Mutations in a nanobody against a RelE/ParE family toxin

The target was a type II toxin-antitoxin system RelE/ParE family toxin from Bacteroidota.

Target sequence: MANSTSFTSTLSSRAQKEITQAWGWYEERQQGLGDRFVKEIIARIHKIEQSPDRHPTRYRYYKETPVPVFPFLIIYRINKRKRTVRIVSIFHTSLNPRKKY

Starting nanobody, numbered sequentially rather than by an antibody scheme: EVQLLESGGGLVQPGGSLRLSCAASGRTLIIKSMAWFRQAPGKERELVSEIRIGGKTNYADSVKGRFTISRDNSKNTLYLQMNSLKPEDTAVYYCNARIWSVRGDANYWGQGTLVTVSS

Backbone model:
């Protein structure tokens, strides 16, 4: 049964590239660690879809939430009218904050 | 939620070329891998080629040097360039995508596209 209360999300090209690069970095460290990273991101995106307004707006229309276990933030925007979430970036917390947006 | 649609199959003479396409549509978040499989009449489905997240490719021995898999990440489209086709390449070619899900890997298949290599 479809859950019609959930938002639908998409990944930006930036977020897709960031995920792929981080996946590769973690896999080079330990086989399977990249897969774990990706699964944590997916789980967090599902949480965002269920309650996209739960997290604070940090700059203009952007919201962010930490990824469990890994030093990344998910940066996203909401379109409430269309019930969509755009995942803008999977941002490493050690990078310059000016590069978030 | 994810749909895969193959195209590009057809009838071709030995030595000819075809390019298969597979368009992924619907809600696609993170694709772990995409692949081409083929199944000839009376035979089991076999892996032809795979491209994984990060770009690593894999080919069946029978197609190495003749087939090239590629993916356009901006369009979520998978390609198979098939050169120097032989009668033994005749099969229905299937697109496959493995997608990460919170419940584990989700595995999707297209409907297939027929490739016939015959004089």
């Amino acid at each position: 049964m479809a859950n019609s209360t959930s938002f639908t999300s998409t990944l930006s090209s930036r977020a897709q590239k960031e995920i792929t690069q981080a996946w590769g970095w973690y896999e080079e460290r330990q086989q399977g660690l990249g897969d774990r990273f990706v699964k944590e991101i997916i789980a967090r995106i599902h949480k965002i879809e269920q309650s996209p307004d739960r997290h604070p707006t940090r700059y203009r229309y952007y919201k962010e939430t930490p990824v469990p276990v890994f030093p990344f933030l998910i940066i996203y925007r909401i379109n409430k009218r269309k019930r969509t979430v755009r995942i803008v970036s999977i941002f490493h917390t050690s990078l310059n904050p000016r590069k978030k947006y | 939620e994810v749909q895969l649609l193959e195209s590009g199959g057809g009838l071709v003479q030995p030595g000819g070329s075809l390019r298969l396409s597979c368009a992924a549509s619907g809600r696609t978040l993170i694709i772990k891998s995409m692949a081409w499989f083929r199944q000839a009449p009376g035979k089991e489905r076999e892996l032809v080629s795979e491209i994984r997240i990060g770009g690593k490719t894999n080919y069946a021995d029978s197609v190495k040097g003749r087939f090239t898999i590629s993916r356009d990440n901006s369009k979520n489209t998978l390609y198979l360039q098939m050169n120097s086709l032989k009668p033994e390449d005749t099969a229905v070619y299937y697109c496959n995508a493995r997608i990460w899900s919170v419940r584990g890997d989700a595995n999707y298949w297209g409907q297939g596209t027929l490739v016939t290599v015959s004089s």

Nothing was measured at the bench; all structures and effects on binding were computed predictions.

1. The first variant carried W100Y/V102P in the binder's CDR3. W100 had rested against target D35, V38 and K39, and V102 against target H46. Adding the pair was predicted to tighten binding, and the variant became the parent. Y100 kept those neighbors and hydrogen-bonded to D35, P102 added target I42, and binder L29 gained target T10, L11 and I42. The new hydroxyl plausibly helped, although this variant did not separate the two mutations.

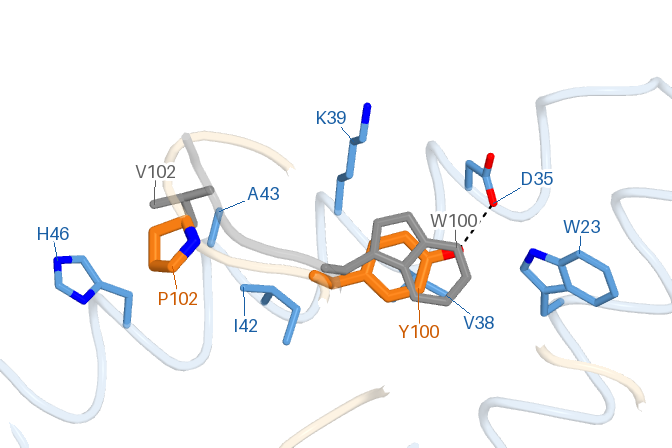
W100Y/V102P, with old side chains in gray, new ones in orange, and target residues including D35, I42 and H46 in blue. Only one of the repeated predictions is pictured each time, with dashes for its possible hydrogen bonds; the text goes by what most predictions agree on, which may be fewer bonds.

2. In I53V/Y100F/S101R/D105N, the outgoing I53 had lain against target W23 and Y100 had bonded to target D35, while S101 and D105 had grazed target I42 and K39, respectively. There was reason to expect much weaker binding, and the parent was retained. The binder could not be placed reliably, so contacts offered no explanation.

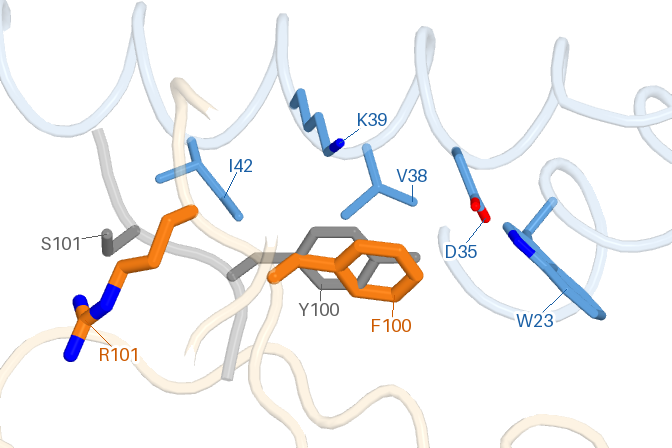
Y100F and S101R with target W23, D35, V38, K39 and I42.

3. S101F/P102L replaced a serine that skimmed target I42 and a proline that met target I42 and H46. The predicted change in binding was negligible, and the parent stayed. F101 made only glancing contact, while L102 kept H46 and exchanged I42 for target A43. This stretch of CDR3 appeared tolerant of larger side chains.

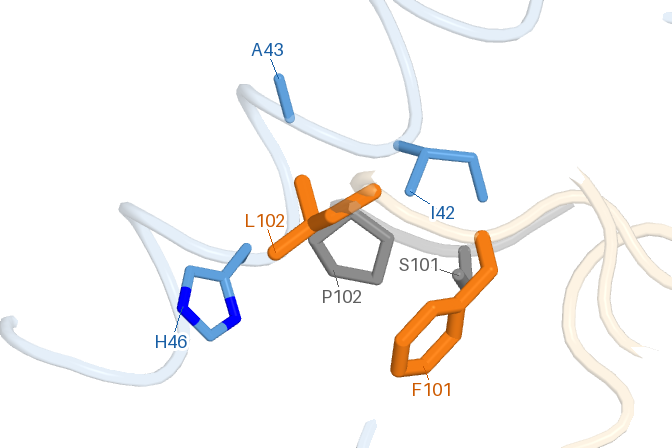
S101F/P102L beside target I42, A43 and H46.

4. R52K/Y100F altered an arginine with no lasting target contact and the tyrosine bonded to target D35. The main finding was a weaker predicted interaction, and neither mutation was kept. K52 remained unengaged. F100 preserved the packing but lacked the hydrogen bond, and binder L29 lost target T10, L11 and I45. The missing hydroxyl was a likely cause, though an indirect effect of R52K could not be excluded.

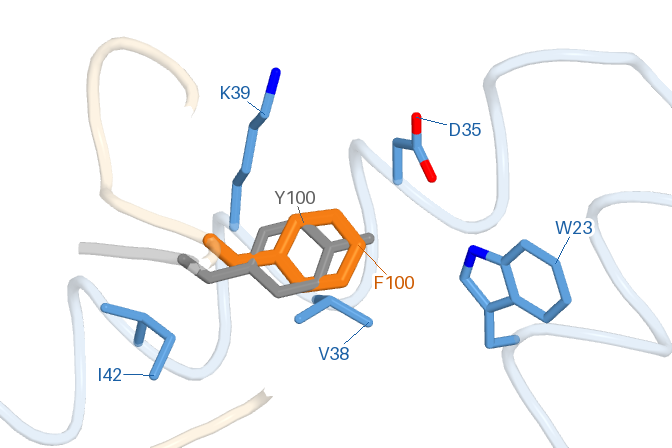
Y100F among target W23, D35, V38, K39 and I42.

5. I30G/K32I/I53L/Y100W involved all three binder loops. I30 had nestled among target L11, I19, V38 and I42, and I53 against target W23; K32 had formed a salt bridge, and Y100 a hydrogen bond, with target D35. The computed effect on binding was severely detrimental, and the variant was discarded. No dependable bound arrangement emerged. Removing a hydrophobic anchor and both polar partners of D35 at once may have been too much.

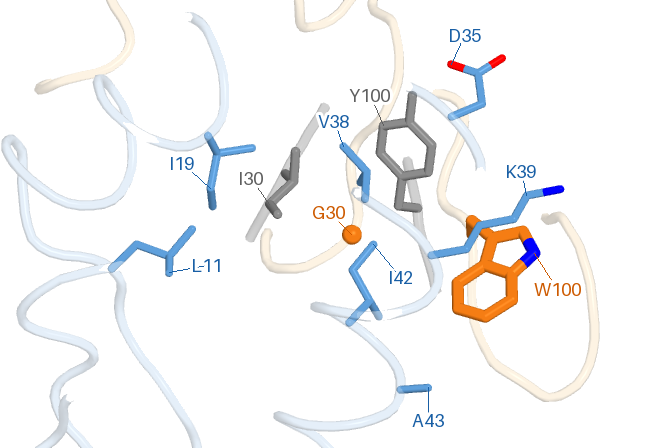
I30G and Y100W with target L11, I19, D35, V38 and I42.

6. I30V removed one carbon from the binder side chain lying among target L11, I19, V38 and I42. This mutation was expected to make binding tighter, and it was carried forward. V30 held I19, V38 and I42, while both it and binder L29 ceased to touch L11. Lost contacts did not explain a gain, but the smaller branched residue may have fitted with less strain.

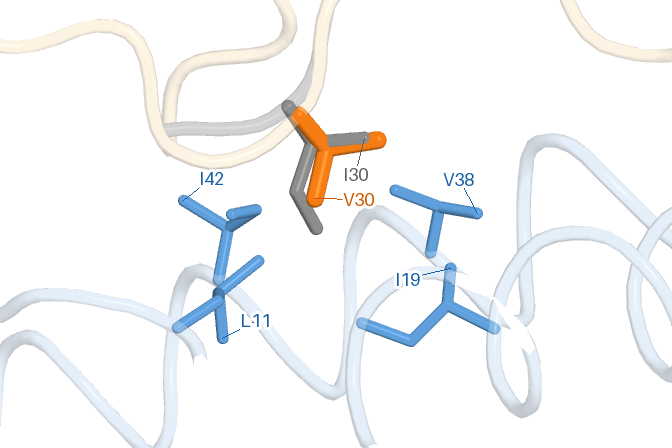
I30V among target L11, I19, V38 and I42.

7. L29A truncated a binder leucine that had spanned target S9, T10, I42 and I45. The modelling gave reason to expect weaker binding, so leucine stayed. A29 merely brushed target L11, although binder R27 gained packing and a hydrogen bond with target H46, and binder T28 reached L11. These additions apparently could not replace a side chain long enough to bridge the target's strand and helix.

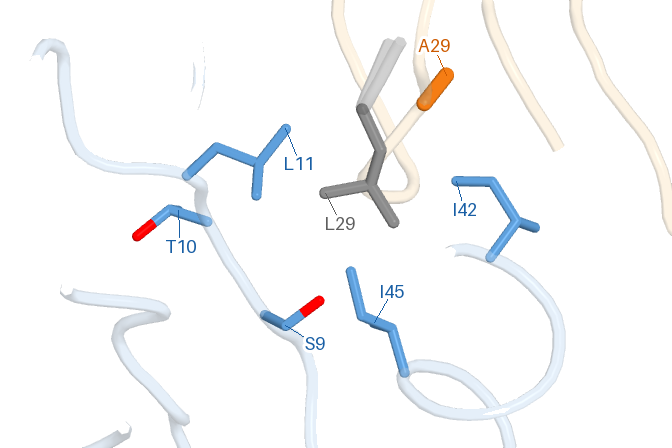
L29A with target S9, T10, L11, I42 and I45.

8. V30F/Y100F replaced the valine touching target I19, V38 and I42 and the tyrosine that, in this parent, hydrogen-bonded to both target W23 and D35. The predicted change was a large decrease in binding, and the parent stood. F30 additionally reached target L11, I41 and I45, and F100 reached I42, but both hydrogen bonds vanished and binder L29 lost I42. Crowding and the loss of polar bonds may each have contributed.

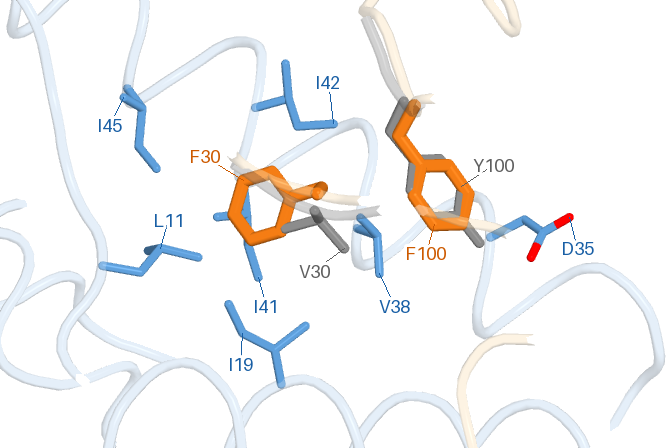
V30F/Y100F with target L11, I19, D35, I41, I42 and I45.

9. V30F/I53W put aromatic rings where V30 had met target I19, V38 and I42 and I53 had met target W23. The central result was a greatly weakened predicted interaction, and the pair was dropped. F30 gained target L11, I41 and I45 but lost I19, while W53 added I19 and target T20, hydrogen-bonding to the latter. Binder L29 again lost I42, suggesting that a ring at position 30 competed with its neighbor for space.

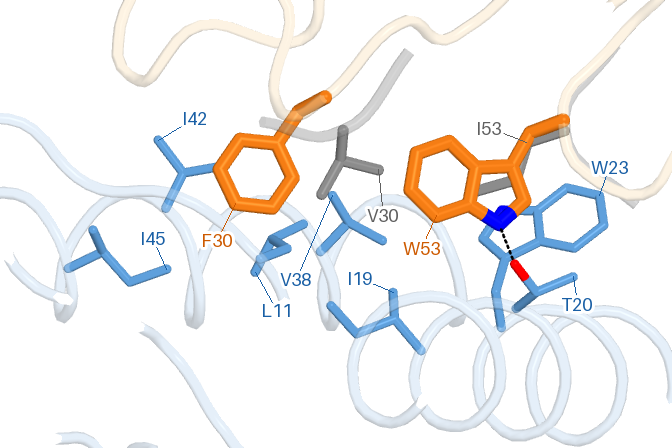
V30F/I53W with target L11, I19, T20, W23 and I42.

10. L29P substituted proline for the leucine lying across target S9, T10, I42 and I45. Its modelled effect on binding was unfavorable, and the parent was unchanged. P29 gave up that packing and made a backbone hydrogen bond to target Q16. Proline probably lacked the necessary reach and may also have reshaped CDR1.

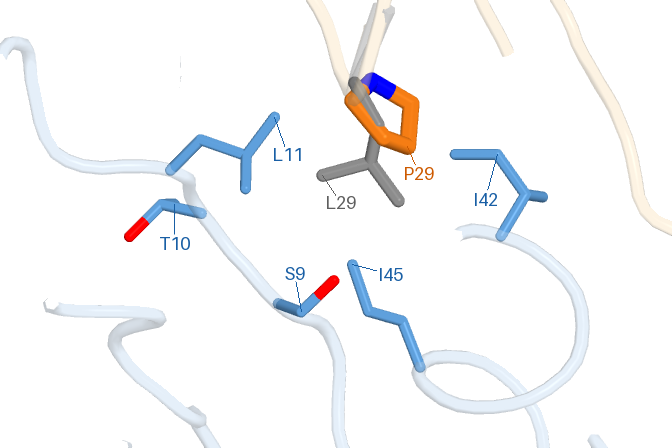
L29P beside target S9, T10, L11, I42 and I45.

11. Y100W restored the starting residue in place of the tyrosine bonded to target W23 and D35. Introducing it was predicted to weaken binding, so tyrosine remained. W100 still lay against target D35, V38 and K39 but made neither hydrogen bond; binder I53 gained target T20, and binder L29 lost target T10. This single mutation supported the inference that tyrosine supplied a useful polar group as well as a ring.

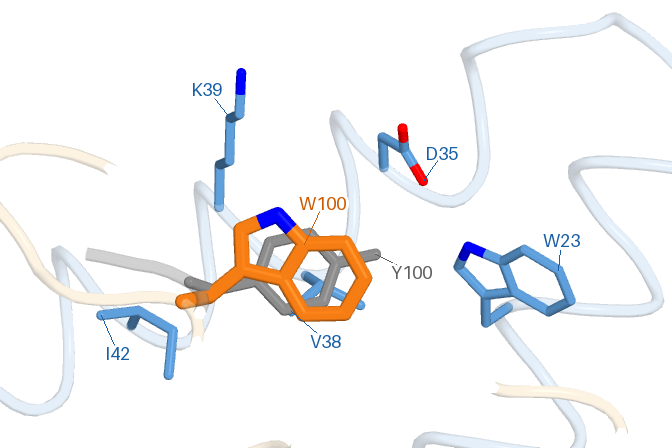
Y100W among target W23, D35, V38, K39 and I42.

12. I53F/Y100F exchanged the isoleucine beside target W23 and the tyrosine bonded to target W23 and D35. The calculations pointed to far weaker binding, and the variant was set aside. F53 spread across target I19, T20 and W23, binder V30 lost I19, and F100 lacked the hydrogen bonds. Bulk at position 53 may have compounded the loss of the hydroxyl.

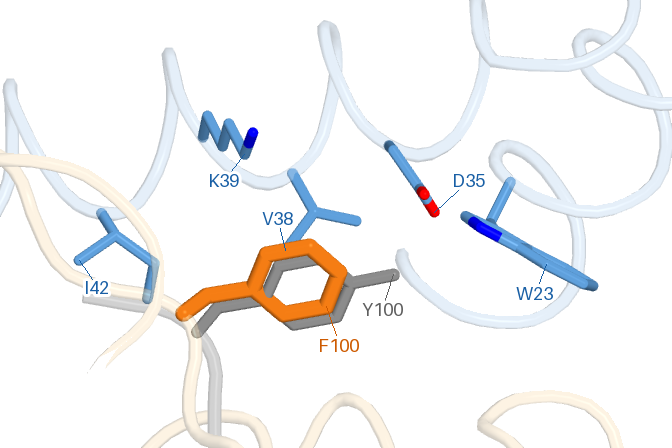
Y100F with target W23, D35, V38, K39 and I42.

13. G54D/Y100N changed a glycine at the fringe of target T20 and W23, along with the tyrosine whose ring covered target D35, V38 and K39. Predicted binding fell steeply, and the parent was kept. The complex was too uncertain for contacts to be assigned. Asparagine presumably could not match the ring's packing, and aspartate may have been awkward so near the target helix.

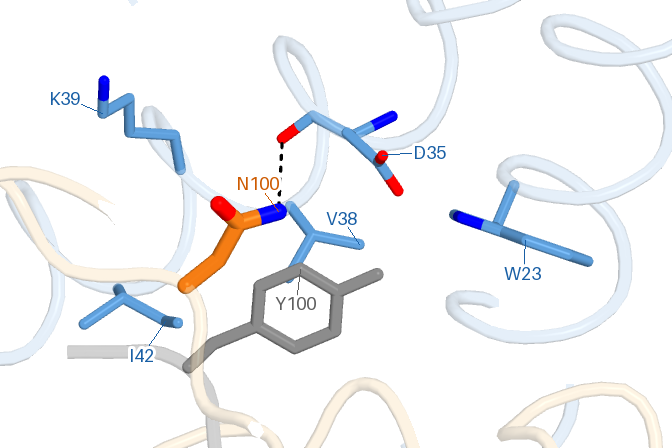
Y100N beside target W23, D35, V38, K39 and I42.

14. S101G removed a binder side chain that had only grazed target I42. The point to note was that it left the predicted interaction essentially alone, and the parent was not replaced. G101 made the same marginal contact, suggesting that the serine side chain contributed little.

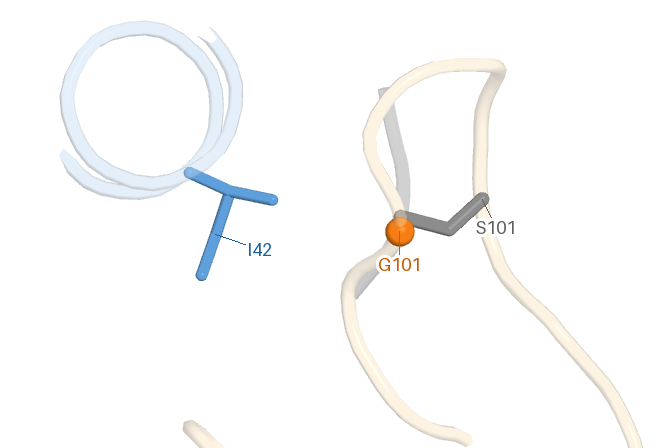
S101G next to target I42.

15. L29V/V30I/K32R/Y100L altered the two aliphatic residues adjoining target I42 and the lysine and tyrosine engaging target D35. The expected effect on binding was strongly adverse, and none was adopted. No trustworthy binding geometry was obtained. Although most of the mutations were conservative, together they may have disturbed both the hydrophobic fit and the bonding to D35.

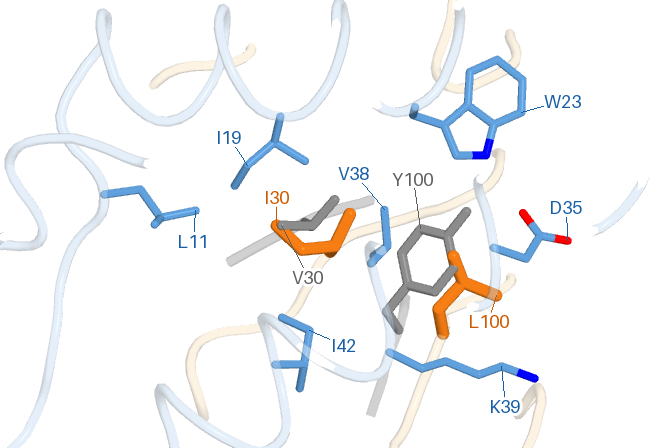
V30I and Y100L with target L11, I19, W23, D35, V38 and I42.

16. In T28I/I53L/S101R/A106V, only the outgoing I53 had made firm contact, with target W23; S101 had brushed target I42, and T28 and A106 had no consistent partner. Adding these mutations was predicted to tighten binding, and the variant became the parent. L53 covered target T20 as well as W23, while the other three remained peripheral. Binder L29 gained target L11 and Y100 gained I42, although binder K32 approached the like-charged target K39. Improved packing was a plausible cause, but no single mutation could be credited.

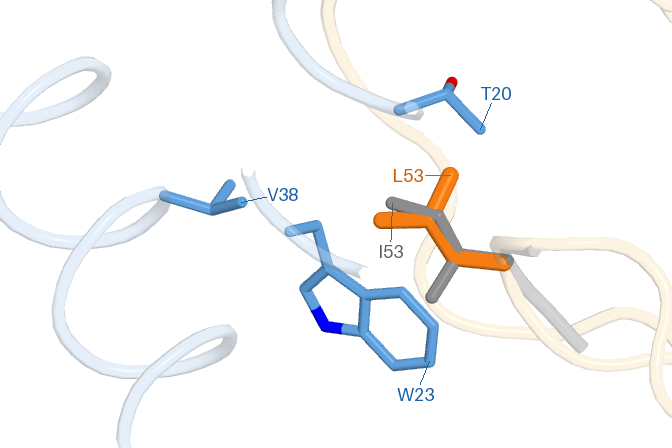
I53L with target T20, W23 and V38.

17. L29F enlarged the leucine that now contacted target S9, T10, L11, I42 and I45. There were grounds to expect much weaker binding, and leucine was retained. F29 kept all but T10. Binder Y100 lost I42 while gaining a hydrogen bond to target W23, and binder K32 no longer lay near target K39. These mixed changes did not explain so large a loss, though the rigid ring may have fitted poorly.

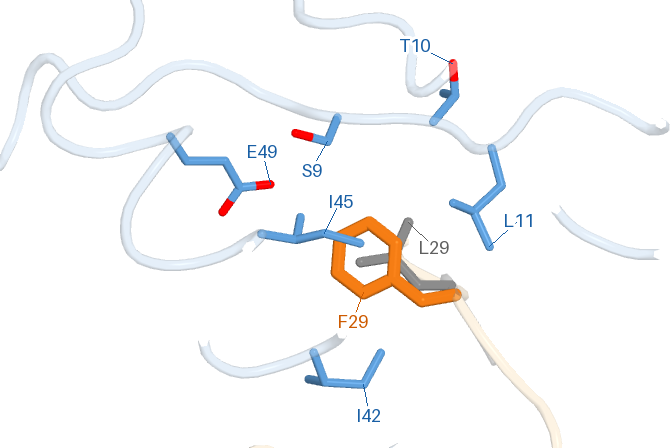
L29F with target S9, T10, L11, I42, I45 and E49.

The best design was variant 16, which carried T28I/I30V/I53L/W100Y/S101R/V102P/A106V. It was predicted to bind far better than the starting nanobody, through a confidently modelled interface.

Final sequence: EVQLLESGGGLVQPGGSLRLSCAASGRILVIKSMAWFRQAPGKERELVSEIRLGGKTNYADSVKGRFTISRDNSKNTLYLQMNSLKPEDTAVYYCNARIYRPRGDVNYWGQGTLVTVSS

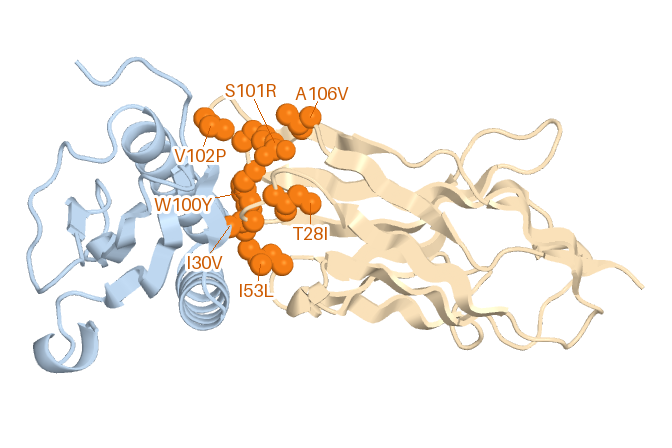
The final complex, with the target pale blue, the binder pale orange and side chains differing from the start as orange spheres.

The predictions favored moderately sized aliphatic residues on the target's hydrophobic surface: leucine at binder position 29, bridging target S9–L11 to I42 and I45, and valine at 30, against target I19, V38 and I42. At binder position 100 they favored tyrosine, with its ring along the helix and a hydrogen bond to target D35. The best design also kept salt bridges from binder K32 to target D35 and binder R27 to target E49, with binder L53 on target T20 and W23 and binder P102 on target I42 and H46, though none of these was tested alone. Binder position 101 appeared permissive.

The predictions disfavored alanine, proline or phenylalanine at binder position 29 and every variant that replaced Y100. Aromatic residues at 30 or 53 also fared poorly, although only tested in combinations. Fit appeared to matter more than additional contact.